A tyrosine forms the very end of TusB, a sulfurtransferase complex subunit from Gammaproteobacteria and the target here. Together with the strand leading up to it and a neighbouring helix, it makes up the site for a 73-residue minibinder.

Target sequence: MILHTVNKSPQNPALKTCLRVAAKDSAILLIEDGVYAALEGTELEGLRDHQVYALAPDVKARGILDKLSSQITLVDYAGFVVLTEQYDCVQSWY

Starting binder: QANVARNILLARGAELGKLVLQRKGGFYYYEAKNAEEARKVARRFRNEPVEGAKKISREEAVKYLEEIEKLRQ

The two are predicted to dock like this:
Amino acid sequence: MILHTVNKSPQNPALKTCLRVAAKDSAILLIEDGVYAALEGTELEGLRDHQVYALAPDVKARGILDKLSSQITLVDYAGFVVLTEQYDCVQSWY
Amino acid sequence: QANVARNILLARGAELGKLVLQRKGGFYYYEAKNAEEARKVARRFRNEPVEGAKKISREEAVKYLEEIEKLRQ
Repeated sequence: MILHTVNKSPQNPALKTCLRVAAKDSAILLIEDGVYAALEGTELEGLRDHQVYALAPDVKARGILDKLSSQITLVDYAGFVVLTEQYDCVQSWY
Repeated sequence: QANVARNILLARGAELGKLVLQRKGGFYYYEAKNAEEARKVARRFRNEPVEGAKKISREEAVKYLEEIEKLRQ
């Protein structure tokens, strides 16, 4: 099982490419500018097929905490650490 | 074209010279002299062990990450 991290906004091809190749049992963690994909109304093929997390410090720093899709699970740094231990491999998309 | 790297999850605090680095195999802390050194170290960490990076516990990593966020504000 793979945890994919994405640090680029949806305008960058990183998340789209990740979603195209991600296995069904993989998860997505949005960090840095990647958290913009967590906004309500984001339409990307495959996004709803995965467990999607967003790093809370990055969401808060961008002022979008109250605008997130209900699909998104927020994690703080402690939750981030737990996530990295739950998966066999991590792939970082940048 | 997307860039991808395996086993590199996190490098945070470079702008402050205080790096928390994470990859499969654990968490590390590196105190750099300045942001330029920190960025160079973070890039090297993607591919190889970095001299001077101290292995730290999960709990220490969370503590350092939270301190870095306080300093950014």

At the start, binder N3, A5 and N7 form backbone hydrogen bonds with target Y94, S92 and V90, while the binder's third helix lies against target Y77, A78 and V81. All structures are predicted, and every outcome comes from comparing computed interface scores, with nothing measured. Each mutant is made from, and judged against, the best design so far, called the parent sequence.

## E69S

What happens when E69S shortens a side chain in the binder's third helix?

The mutation is predicted to strengthen binding greatly, and the mutant becomes the parent sequence. Glutamate rests against target P57 and Y77 and hydrogen-bonds to Y77, whereas serine keeps just the bond. Elsewhere, binder A11 meets target Y94, binder L10 leaves target F80, and binder R12 loses its salt bridge to target D58. A small, neutral partner may suit the Y77 ring, though the contacts hardly explain so large a gain.

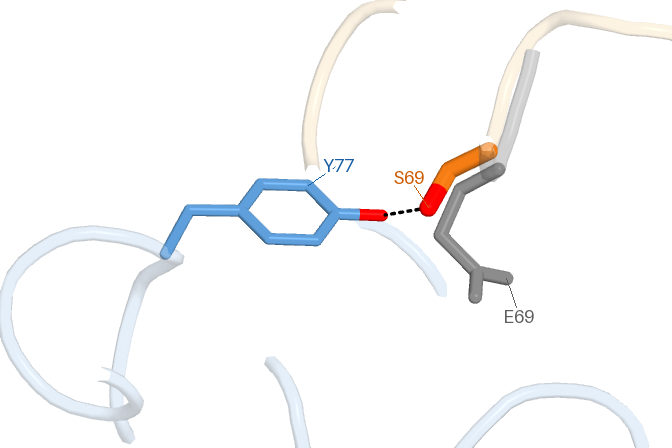
E69S beside target Y77, with the old binder laid onto the new pose, the old side chain gray, the new one orange and the target blue. Throughout, dashed lines are the polar contacts of just the one model drawn; the discussion ignores those that don't recur across predictions.

## K18Y

Does K18Y, in the binder's second strand, make a difference?

Predicted binding is essentially unchanged, so the parent sequence stays. Neither lysine nor tyrosine makes lasting contact with the target, which probably explains the indifference.

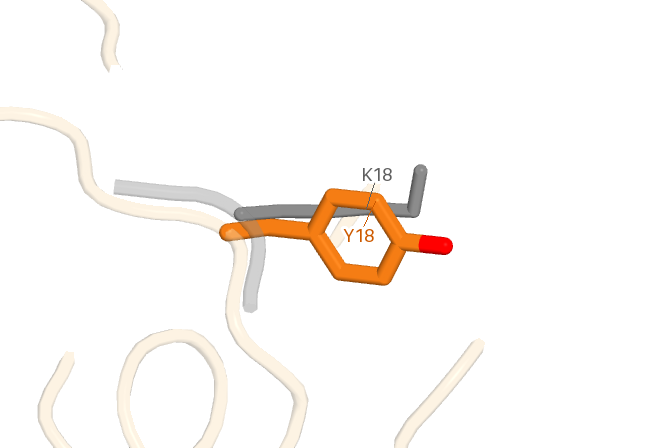
K18Y, with no target residue near enough to draw.

## L9Y

How does the binder loop after the first strand respond to L9Y?

This mutant is a far poorer predicted binder. Leucine sits against target F80 and T84, but tyrosine instead touches and hydrogen-bonds to target Y94. Binder I8 loses its backbone bond to target S92, and binder A11 parts from target Y94. The larger, more polar ring seems unable to take leucine's place against the target helix.

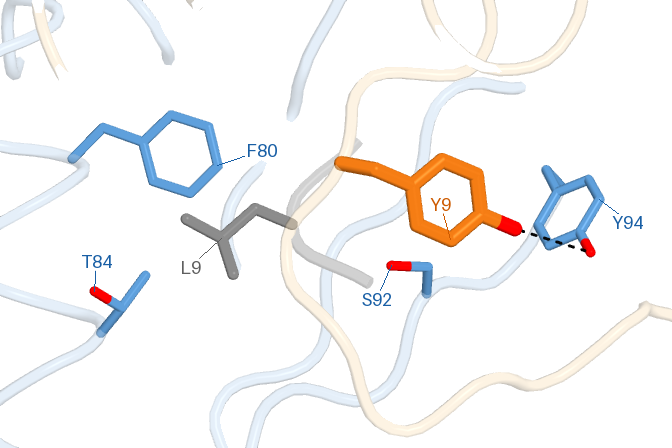
L9Y with target F80, T84, S92 and Y94.

## L9S+V62L

What of L9S+V62L, which alters that loop and the third helix together?

The pair is expected to reduce affinity sharply. In the parent sequence, L9 covers target F80 and T84, and V62 fits against target Y77, A78 and V81. The mutant cannot be placed reliably, so its contacts are unknown. Lost hydrophobic surface at position 9 or crowding at 62 could be responsible.

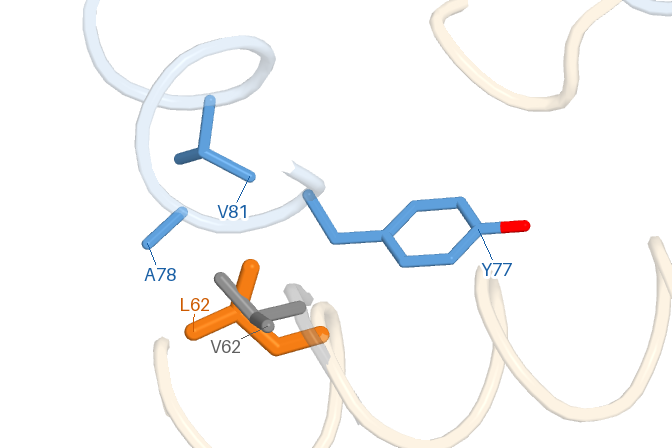
V62L with target Y77, A78 and V81.

## R12N

What follows when R12N removes a charge from the binder's first helix?

The mutant is inferior by the score. Arginine only grazes target E32, while asparagine lies against it and forms a hydrogen bond, so the contacts do not explain the decline. One possibility is that a positive charge near this glutamate is worth more than a neutral bond.

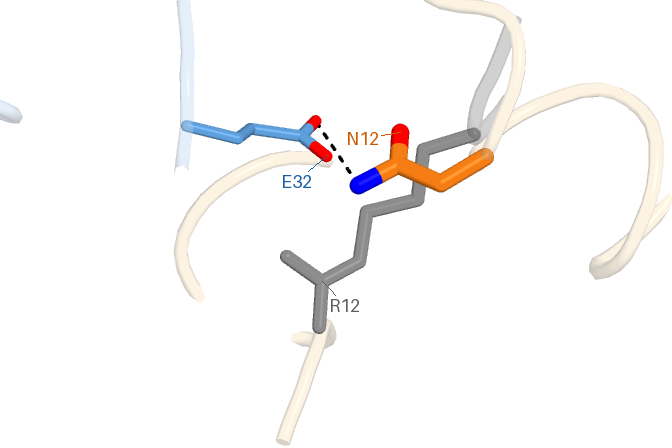
R12N next to target E32.

## N3S+R12I

How does N3S+R12I fare, changing the binder's opening loop and first helix?

It is predicted to weaken binding severely, and no dependable arrangement of the complex emerges. The parent's N3 holds target Y94 through both backbone and side chain, and its R12 skims target E32. Serine may be too short to do asparagine's job, and isoleucine offers no charge, but their effects cannot be separated.

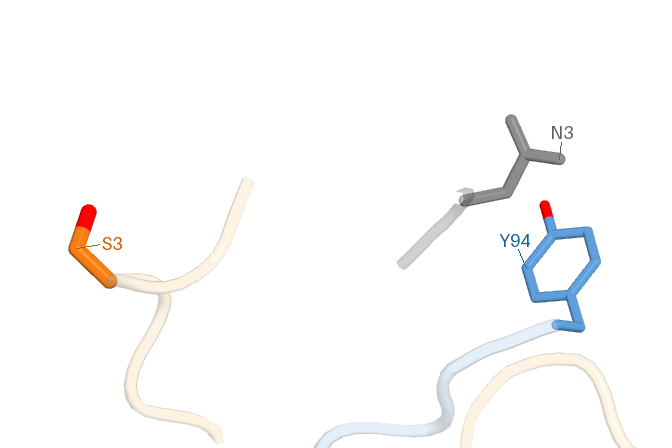
N3S near target Y94, with the mutant laid onto the earlier design's pose.

## F27W

What does F27W do in the binder's third strand?

It is predicted to diminish binding greatly. Tryptophan keeps phenylalanine's contacts with target V81 and E85 and adds a hydrogen bond to E85, but the binder shifts. Binder I8 now reaches target F80, and binder R12 pairs with target D58. Meanwhile binder N3 loses its backbone pairing with target Y94, and binder A2 and V4 leave target A14 and Q91. The bulkier ring may lever the binder's opening stretch out of position.

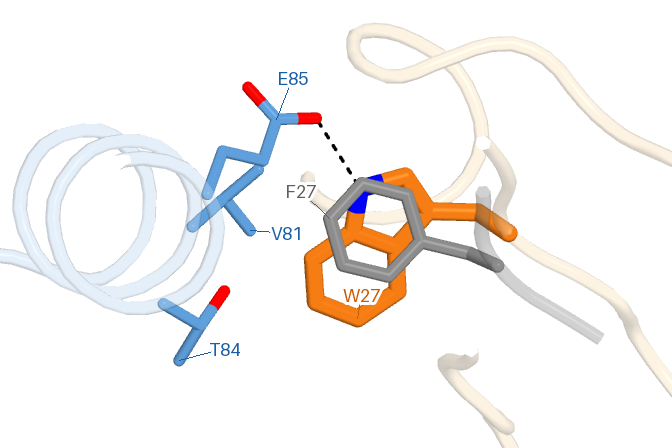
F27W with target V81, T84 and E85.

## V4S+S69L

What comes of V4S+S69L, in the binder's first strand and third helix?

The result is a poorer predicted binder. S4 retains valine's contacts with target Q91 and W93 and adds a hydrogen bond to Q91. L69 leans on target E32 and Y77 but lacks serine's bond to Y77. Binder L65 also leaves that tyrosine, while binder L10 regains target F80. Either the missing bond or thinner hydrophobic cover for target W93 could account for the loss.

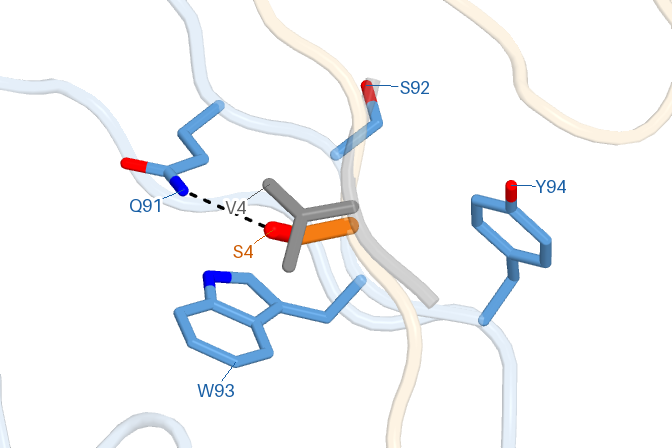
V4S with target Q91, S92, W93 and Y94.

## N3H+Q22E

What if N3H+Q22E replaces amides in the binder's opening loop and second strand?

Affinity is expected to fall steeply. H3 still touches target Y94 and pairs with its backbone, but the side-chain hydrogen bond is gone. Binder Q22 lies against target T84 and bonds to its backbone, whereas E22 scarcely reaches it. Glutamate cannot donate a hydrogen bond as glutamine does, which may matter, though either mutation could carry the cost.

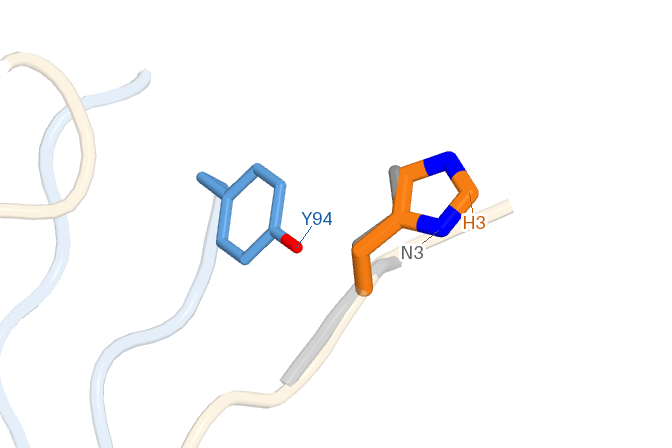
N3H beside target Y94.

## N3D+E15K

How do the charge changes of N3D+E15K play out in the opening loop and first helix?

Together they are predicted to weaken binding. Like histidine, D3 keeps the backbone pairing and contact with target Y94 but loses the side-chain bond. Binder position 15 only brushes that tyrosine, before and after. Aspartate may be unwelcome near the target's terminal carboxylate, although the lysine could also contribute.

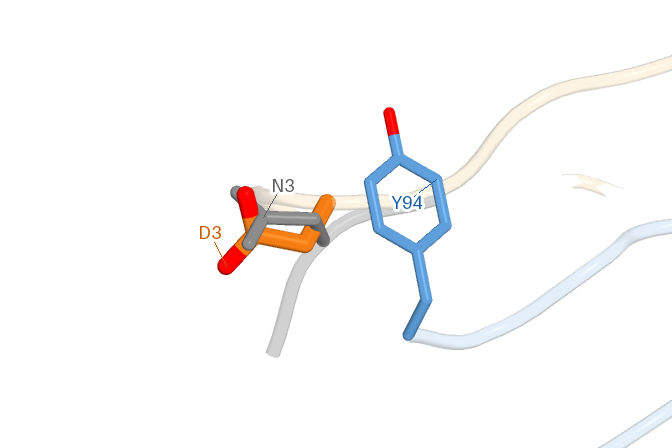
N3D beside target Y94.

## V4Y+I8V

What is the effect of V4Y+I8V, in the binder's first strand and the following loop?

This pair is expected to enhance affinity, and it joins E69S in the parent sequence. The partners do not change: Y4 lies against target Q91 and W93, and V8 keeps the backbone bond to target S92. A broad aromatic ring plausibly covers its neighbours better than valine, but neither mutation is tested alone.

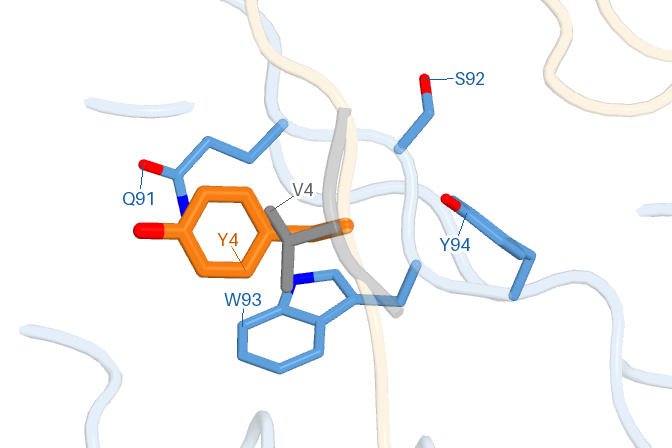
V4Y with target Q91, S92, W93 and Y94.

## R12N in the new parent sequence

How does R12N behave in the first helix now that Y4 and V8 are present?

Here it is far inferior by the score. Arginine now rests against target E32, while asparagine makes only glancing contact with target N7 and E32. Both trials of this mutation fit a preference for a long, positive side chain near the glutamate.

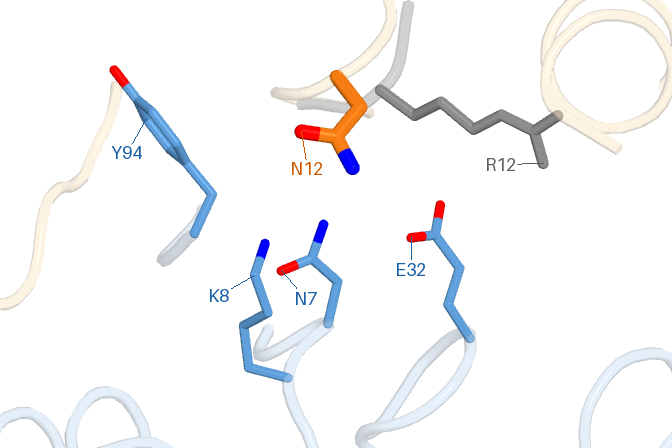
R12N with target N7, K8, E32 and Y94.

## R6T+F27W

What happens with R6T+F27W, in the binder's first and third strands?

The combination is predicted to diminish binding heavily. R6 touches and hydrogen-bonds to target Q91, whereas threonine merely skims target V90 and S92. W27 adds contact with target T84 and a bond to target E85, and the binder shifts again. Binder N3 and A5 lose their backbone pairing with target Y94 and S92, and binder Y4 leaves target W93. This resembles F27W alone, so R6T's share is uncertain.

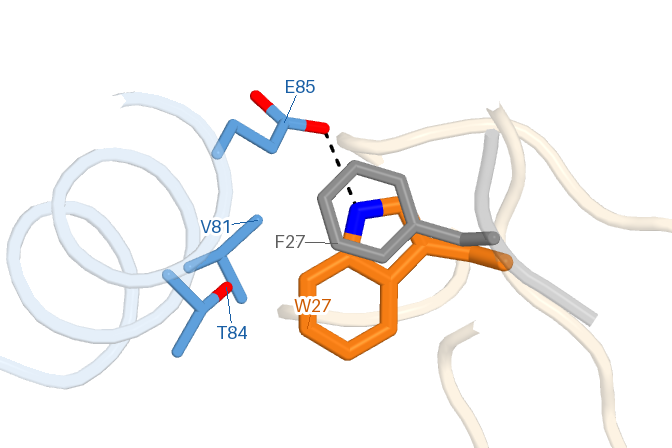
F27W among target V81, T84 and E85.

## Y4I+V62M

Where does Y4I+V62M, in the first strand and third helix, leave the design?

It gives a much poorer predicted binder. I4 still meets target Q91 and W93. M62 keeps target Y77 and A78 but misses V81, and binder L9 comes away from target F80. Compact valine may fit this helix surface better than a longer chain, as the V62L mutant also hints, but losing the ring at position 4 could matter too.

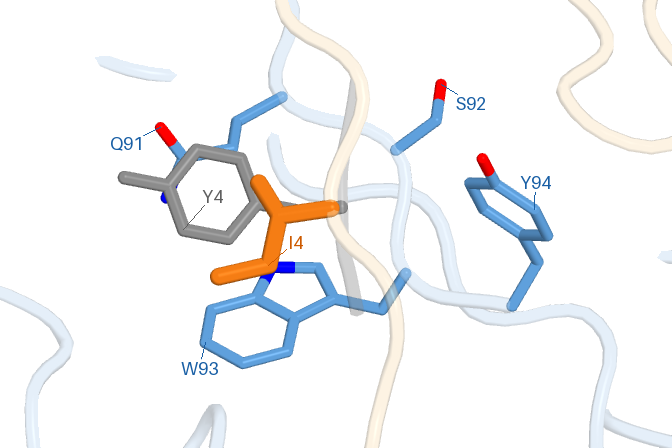
Y4I with target Q91, S92, W93 and Y94.

## A5L+Q22N

What does A5L+Q22N bring to the binder's first and second strands?

It is predicted to boost binding, and both mutations enter the parent sequence. L5 preserves alanine's backbone pairing with target S92 and also reaches target Y94. N22 stays against target T84 but gives up glutamine's bond to its backbone. Binder L9 gains a backbone bond to target S92, and binder F27 gains contact with target T84. Added hydrophobic contact may outweigh the lost bond, though the credit belongs to the pair.

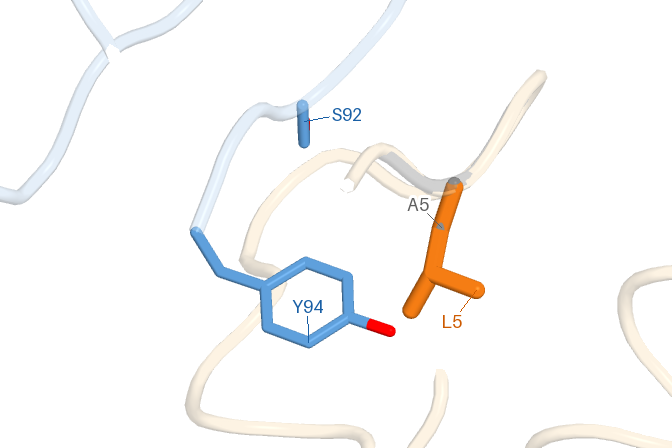
A5L with target S92 and Y94.

## Y4S+V8D

How do the binder's first strand and following loop take Y4S+V8D?

These mutations are expected to reduce affinity greatly. Tyrosine's contacts with target Q91 and W93 vanish, leaving serine just brushing target S92. D8 retains the backbone bond to that residue. Binder R6, R12 and F27 lose touch with target C89, E32 and T84, respectively. Removing the ring, adding a charge, or both may loosen the wider interface.

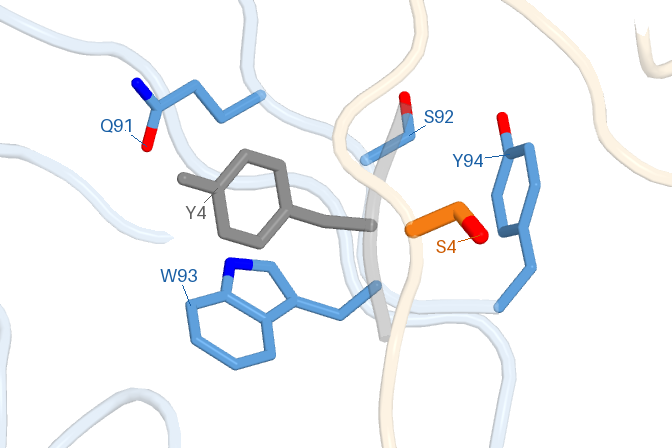
Y4S with target Q91, S92, W93 and Y94.

## The resulting design

The best design overall carries V4Y+A5L+I8V+Q22N+E69S and is a far better predicted binder than the start, with a confidently modelled interface.

Final sequence: QANYLRNVLLARGAELGKLVLNRKGGFYYYEAKNAEEARKVARRFRNEPVEGAKKISREEAVKYLEEISKLRQ

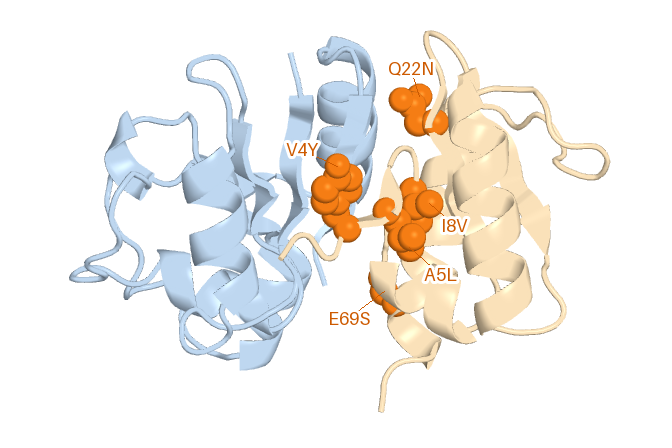
The whole final complex, with the target pale blue, the binder pale orange and side chains that differ from the start as orange spheres.

## What does TusB want from a binder?

Along target V90 to Y94, the predictions favor backbone pairing through binder positions 3, 5 and 7. The preferred side chains are asparagine at 3, tyrosine at 4 against target Q91 and W93, and leucine at 5 against target Y94, although each preference comes from paired mutations.

Against the target helix, they favor leucine at binder position 9, phenylalanine at 27 and, less certainly, compact valine at 62. A small, neutral hydrogen-bonding residue at 69 suits target Y77, and arginine at 12 suits target E32.

They disfavor tyrosine at 9, asparagine at 12 and tryptophan at 27. Each can form a new hydrogen bond and still weaken predicted binding, which suggests that an extra bond is worth less here than preserving fit, charge and backbone pairing.